Biochemist: A phenylalanine on one of the target's strands lies beneath two methionines of our 93-residue minibinder. The target is a peptidyl-prolyl cis-trans isomerase from Bacteroidota.

Target sequence: MYRYMNKIFVFILLGIMGLTCSQNSKDPKIVIETEYGNMSVKLYDSTPKHKENFIKLVKEGYYKDLLFHRVIPGFMIQGGDPDSKNAPAGKQLGAGGPGYTIPAEIGQYHFKGALAAARTGDQANPEKRSSGSQFYIVQGQPIAMTQLEYIVMPNGSKYFKTDMERYAKYGGTPFLDGSYTVFGEVTAGMEVIDKIAGVQCDPMNRPVKDVKMNIVIK

Starting binder: MKKYTEEIGGIDPYALLEEMEKAKADPEVARQLDKRELNRYRAKQKKLLAALEKVKAKGDPDMEFLMLYHKSKVALVFLNELAAEEEAKRRAA

Structural biologist: That is target F75, under M63 and M67 of the binder's fourth helix. Every complex here is a computed model, so every binding outcome is a prediction rather than a measurement. Each mutant is compared with the baseline, the best design so far.

Biochemist: What does M67→W do for the binder?

Structural biologist: It is predicted to strengthen binding and becomes the baseline. Tryptophan keeps methionine's contacts with target F75 and F175 and adds I72, so its broad ring probably covers this hydrophobic patch more fully.

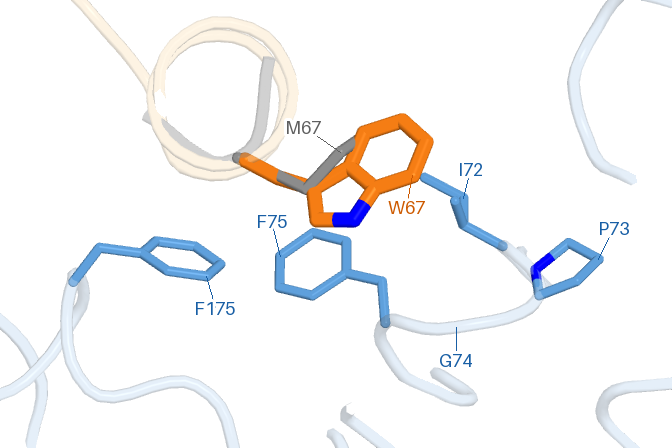
M67→W by target I72, F75 and F175, with the old side chain gray, the new orange and target residues blue. Each close-up shows one of several predicted models, with close polar atoms joined by dashes; the text follows the consensus of the predictions, so the two can differ.

Biochemist: And D62→F, in the loop before that helix?

Structural biologist: Predicted affinity is far lower. Aspartate grazes target Y180, and phenylalanine only brushes Y180 and R70, while binder E21 loses its hydrogen bond to target Q141. The contacts hardly explain so large a drop.

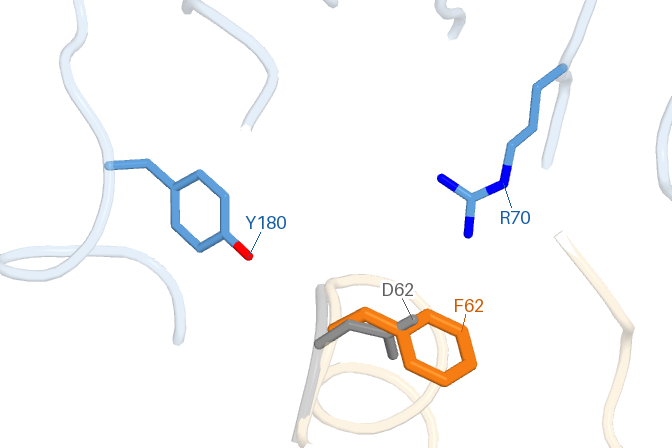
D62→F near target R70 and Y180.

Biochemist: What about E64→Q + K71→Q, on the fourth helix?

Structural biologist: Predicted affinity is essentially unchanged, so the baseline stays. At 64, a hydrogen bond replaces the salt bridge to target R70. Position 71 loses its hydrogen bond to target Q141, and binder V74 leaves target Q147.

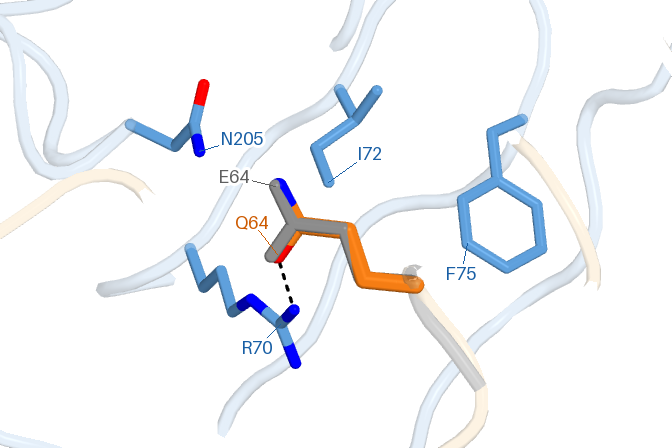
E64→Q beside target R70 and I72.

Biochemist: How does M1→L + M63→S + H70→F fare?

Structural biologist: It is predicted to bind far worse, with no reliable placement on the target. M1 was peripheral and H70 lay against target F175, but M63 filled a pocket of target F75, M76, Y136, L176 and Y180. Small, polar serine probably leaves that unfilled, though the changes aren't separated.

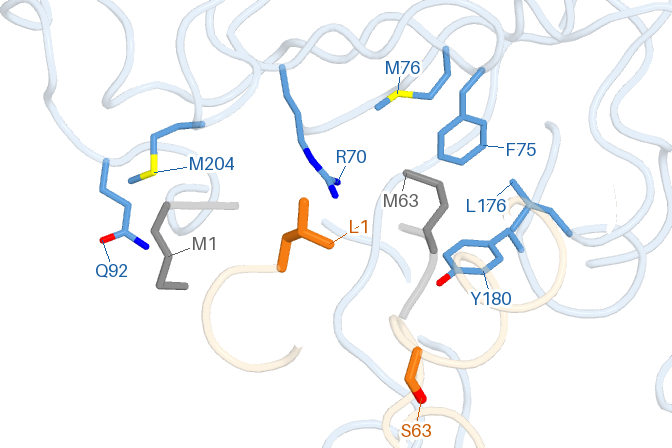
M63→S and M1→L laid onto the earlier pose, with target F75, Y180 and M204.

Biochemist: And K2→R + K71→L + V74→K?

Structural biologist: Together they are predicted to weaken binding. Near the binder's N-terminus, position 2 loosens against target P203. Leucine's side chain cannot hydrogen-bond to target Q141, and binder E21 lets go too. K74 bonds to Q141 instead, giving up valine's contact with target Q147.

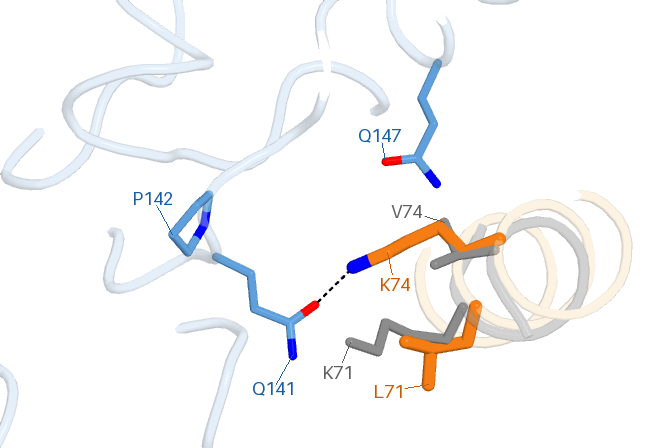
V74→K and K71→L near target Q141 and Q147.

Biochemist: What happens with D62→E + V74→F?

Structural biologist: Predicted affinity is much lower, and no dependable pose emerges. The old residues lay by target Y180 and Q147, respectively. Both replacements are larger, but neither can be singled out.

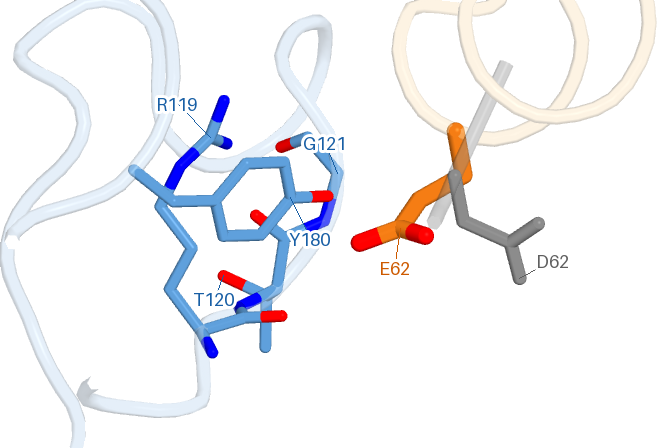
D62→E laid onto the earlier pose, near target G121 and Y180.

Biochemist: Farther along the helix, V77→I?

Structural biologist: It is predicted to bind about equally well and isn't kept. Valine skims target Q147, whereas the larger isoleucine rests against Y150, without evident benefit.

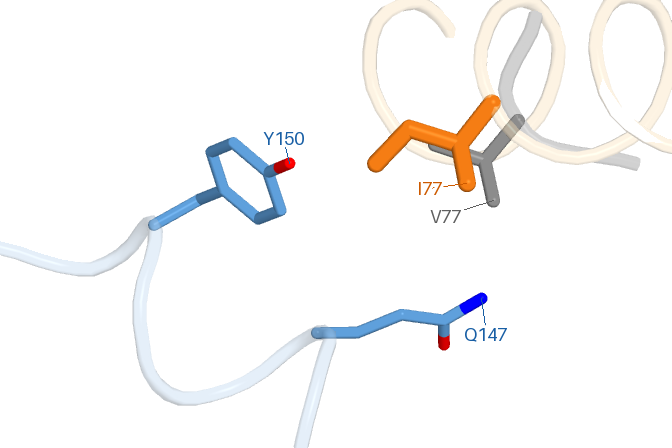
V77→I beside target Q147 and Y150.

Biochemist: What of W67→Y + H70→N?

Structural biologist: The pair is predicted to weaken binding greatly. Tyrosine retains target F75 and F175 but loses I72, while asparagine, like histidine, meets F175. A hydroxyl and an amide may suit this hydrophobic surface poorly.

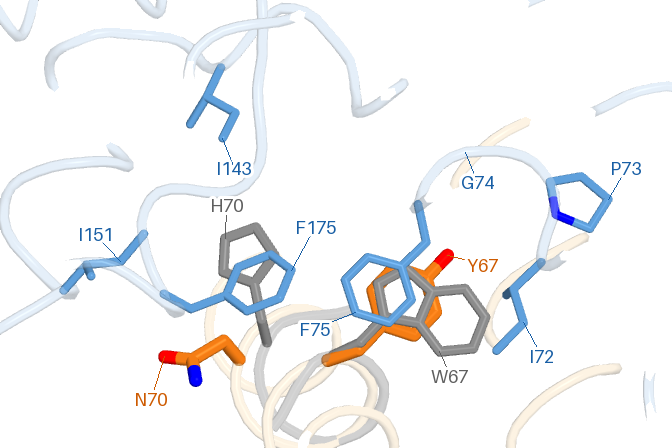
W67→Y and H70→N by target I72, F75 and F175.

Biochemist: And K2→A?

Structural biologist: Predicted affinity holds about level, and the baseline stands. Alanine gives up lysine's contact with target P203, and binder D60 stops resting on target D122, suggesting both contacts are dispensable.

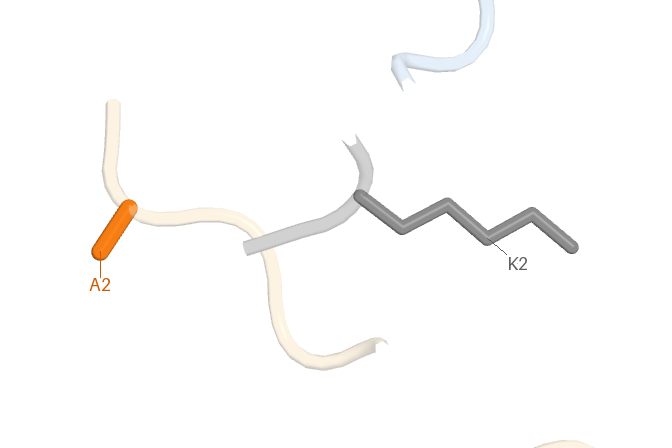
K2→A, with the old binder laid onto the new pose and no target residue close enough to draw.

Biochemist: How about E64→F + W67→I + V74→R?

Structural biologist: That mutant is predicted to bind much worse and has no trustworthy pose. It removes the charge paired with target R70, the ring over F75 and the valine against Q147 at once, so the cause is unresolved.

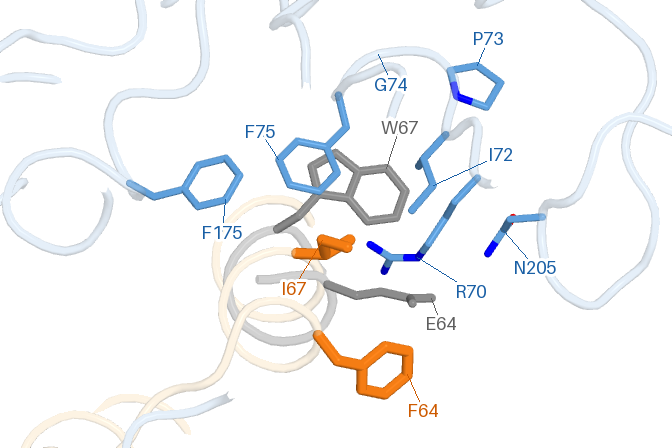
W67→I and E64→F with target R70, F75 and F175.

Biochemist: And L66→A + W67→F + H70→F?

Structural biologist: Predicted affinity is higher, and all three enter the baseline. Alanine surrenders most of leucine's contact with target L176, and F67 keeps target F75 and F175 but loses I72. F70, however, reaches beyond target F175 to I143 and I151, and that hydrophobic coverage may outweigh the losses. Binder D60 also rearranges against target D122, bringing like charges close, and binder E21 loses its bond to target Q141.

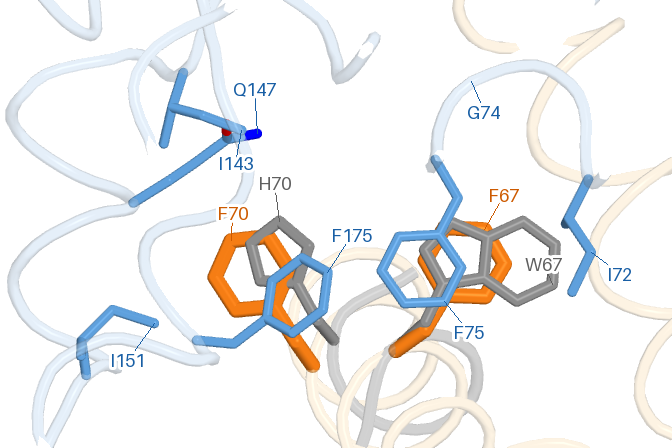
W67→F and H70→F among target F75, I143, I151 and F175.

Biochemist: What about A23→L, in the first helix?

Structural biologist: Predicted binding hardly moves, so alanine stays. Neither side chain makes lasting contact with the target.

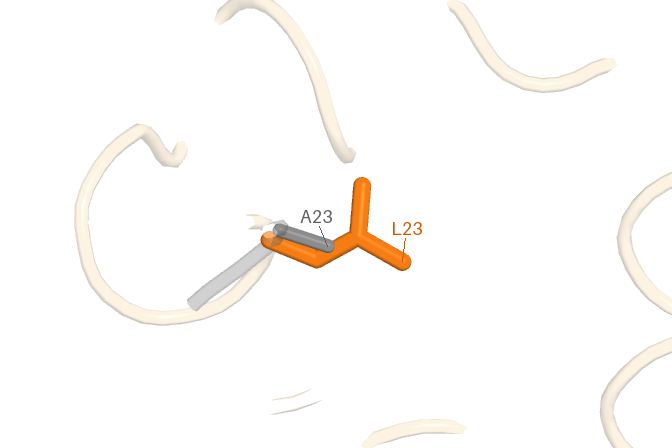
A23→L, with no target residue near enough to show.

Biochemist: How does M63→I + F70→M do?

Structural biologist: It is predicted to weaken binding sharply. Isoleucine stays in the pocket but loses target M76 and the backbone hydrogen bond to Y180. M70 keeps target F175 but loses I143 and I151, although binder F67 gains target I72. Shape seems to matter beyond hydrophobicity, at one position or both.

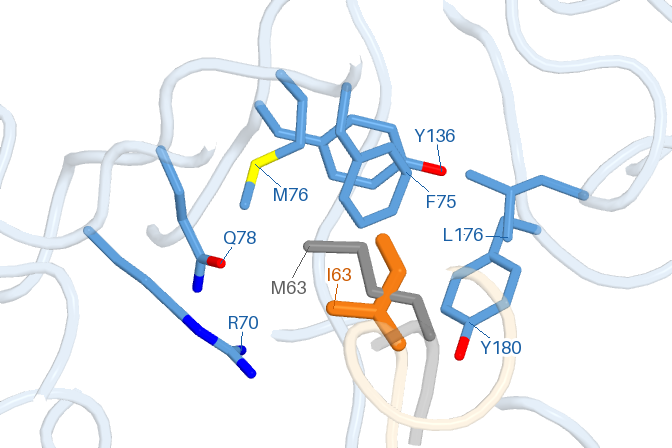
M63→I among target F75, M76, Y136 and Y180.

Biochemist: And Q32→R + P61→T?

Structural biologist: This mutant is predicted to bind better and becomes the baseline. Position 32, in the second helix, has no stable target contact either way. In the loop, proline only grazed target G121, whereas threonine, offering a backbone NH and a hydroxyl, bonds to target D122 through backbone and side chain. Binder D60 gives up its bonds and like-charge approach to D122. That exchange plausibly helps, though it isn't isolated. Binder T5, E21 and F67 also pick up target M204, Q141 and I72, respectively.

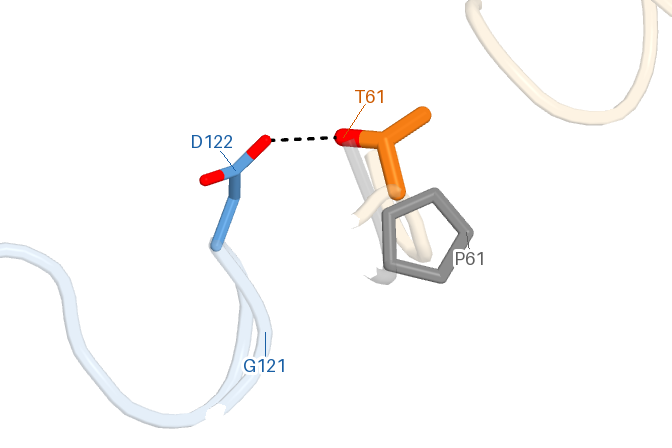
P61→T beside target G121 and D122.

Biochemist: What does F67→L do?

Structural biologist: Predicted affinity is lower. Leucine holds target F75 and F175 but misses I72, perhaps covering the patch less well than a ring. Binder T5, E21 and M63 lose target M204, Q141 and M76, respectively, while binder G59 gains a backbone bond to target Q123.

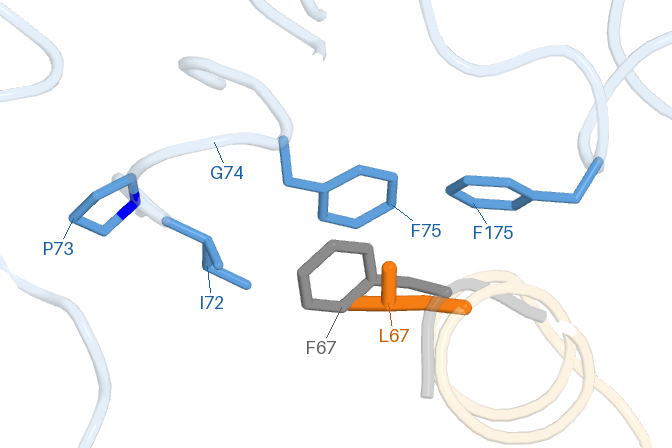
F67→L by target I72, F75 and F175.

Biochemist: And A66→G + F67→L?

Structural biologist: This is also predicted to bind worse. Leucine again misses target I72, glycine loses alanine's light touch on target L176, and binder T5 leaves target M204. Glycine can destabilize helices, but leucine alone may account for the outcome.

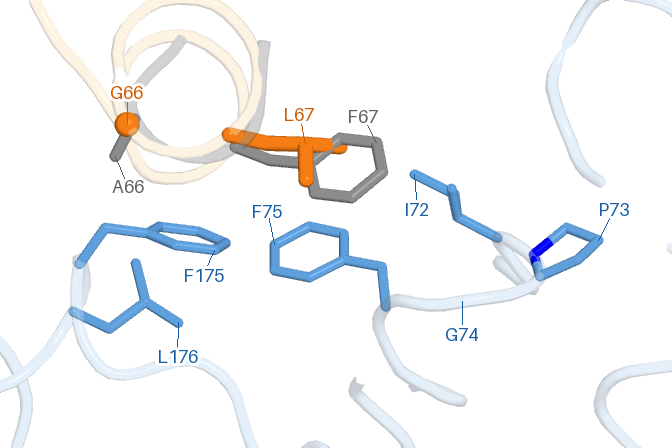
F67→L and A66→G near target I72, F175 and L176.

Biochemist: What about K2→Q + T61→F?

Structural biologist: They are predicted to weaken binding. Glutamine keeps lysine's contact with target M204 and adds a hydrogen bond to its backbone. F61 preserves the backbone bond with target D122 but replaces the hydroxyl's bond with a ring against that acidic residue, probably a poor trade.

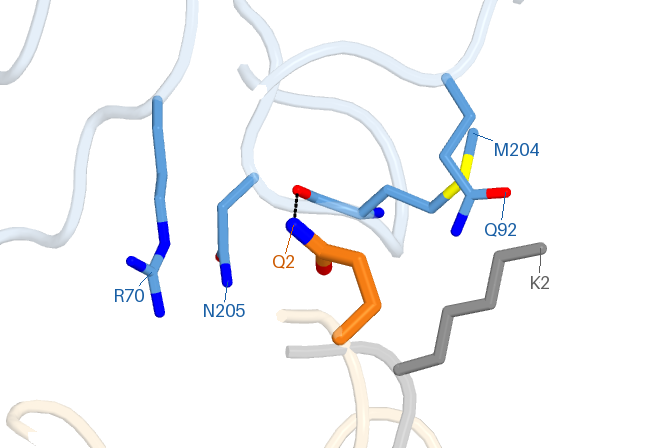
K2→Q near target M204 and N205.

Biochemist: And F67→H?

Structural biologist: Predicted affinity is lower. The smaller, more polar ring keeps target F75 and F175 but loses I72. Binder T5, M63 and F70 also lose target M204, M76 and Y150, respectively, suggesting that position 67 helps seat the binder.

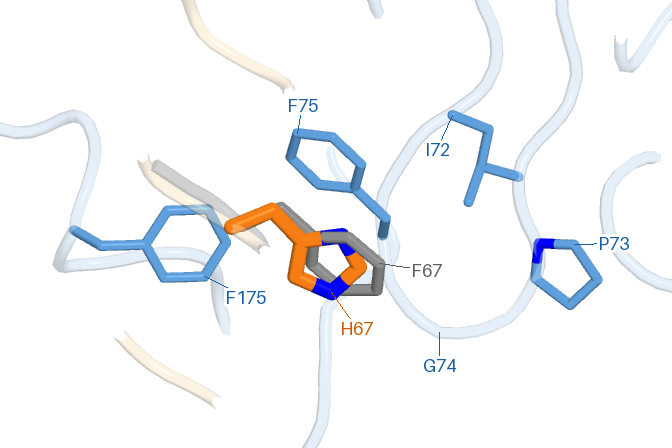
F67→H by target I72, F75 and F175.

Biochemist: Which design comes out best overall?

Structural biologist: The one carrying Q32→R + P61→T + L66→A + M67→F + H70→F. It is predicted to bind far better than the start, with a confidently modelled interface.

Its sequence: MKKYTEEIGGIDPYALLEEMEKAKADPEVARRLDKRELNRYRAKQKKLLAALEKVKAKGDTDMEFAFLYFKSKVALVFLNELAAEEEAKRRAA

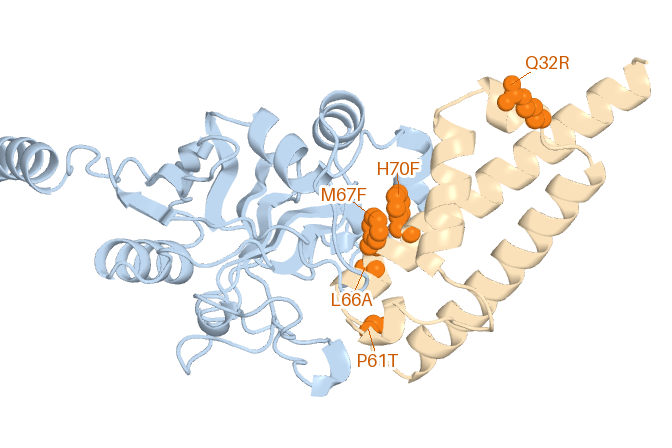
The final complex, with the target pale blue, the binder pale orange and side chains that differ from the start as orange spheres.

Biochemist: So what does this target want from a binder?

Structural biologist: The predictions favor a hydrophobic helix face: methionine at 63 in the pocket around target M76 and Y180, phenylalanine or tryptophan at 67 over target F75 and F175, and phenylalanine at 70 against target I143 and I151. Alanine suffices at 66 alongside the two phenylalanines. Around that core, they favor threonine at 61 bonding to target D122. The best design also keeps E64 by target R70, E21 and K71 by target Q141, and V74 and V77 on target Y150, though glutamines at 64 and 71 are tolerated.

They disfavor leucine or histidine at 67 and phenylalanine at 62. Replacing binder T61, M63, F70 or V74 also looks risky, but that evidence comes only from combined changes.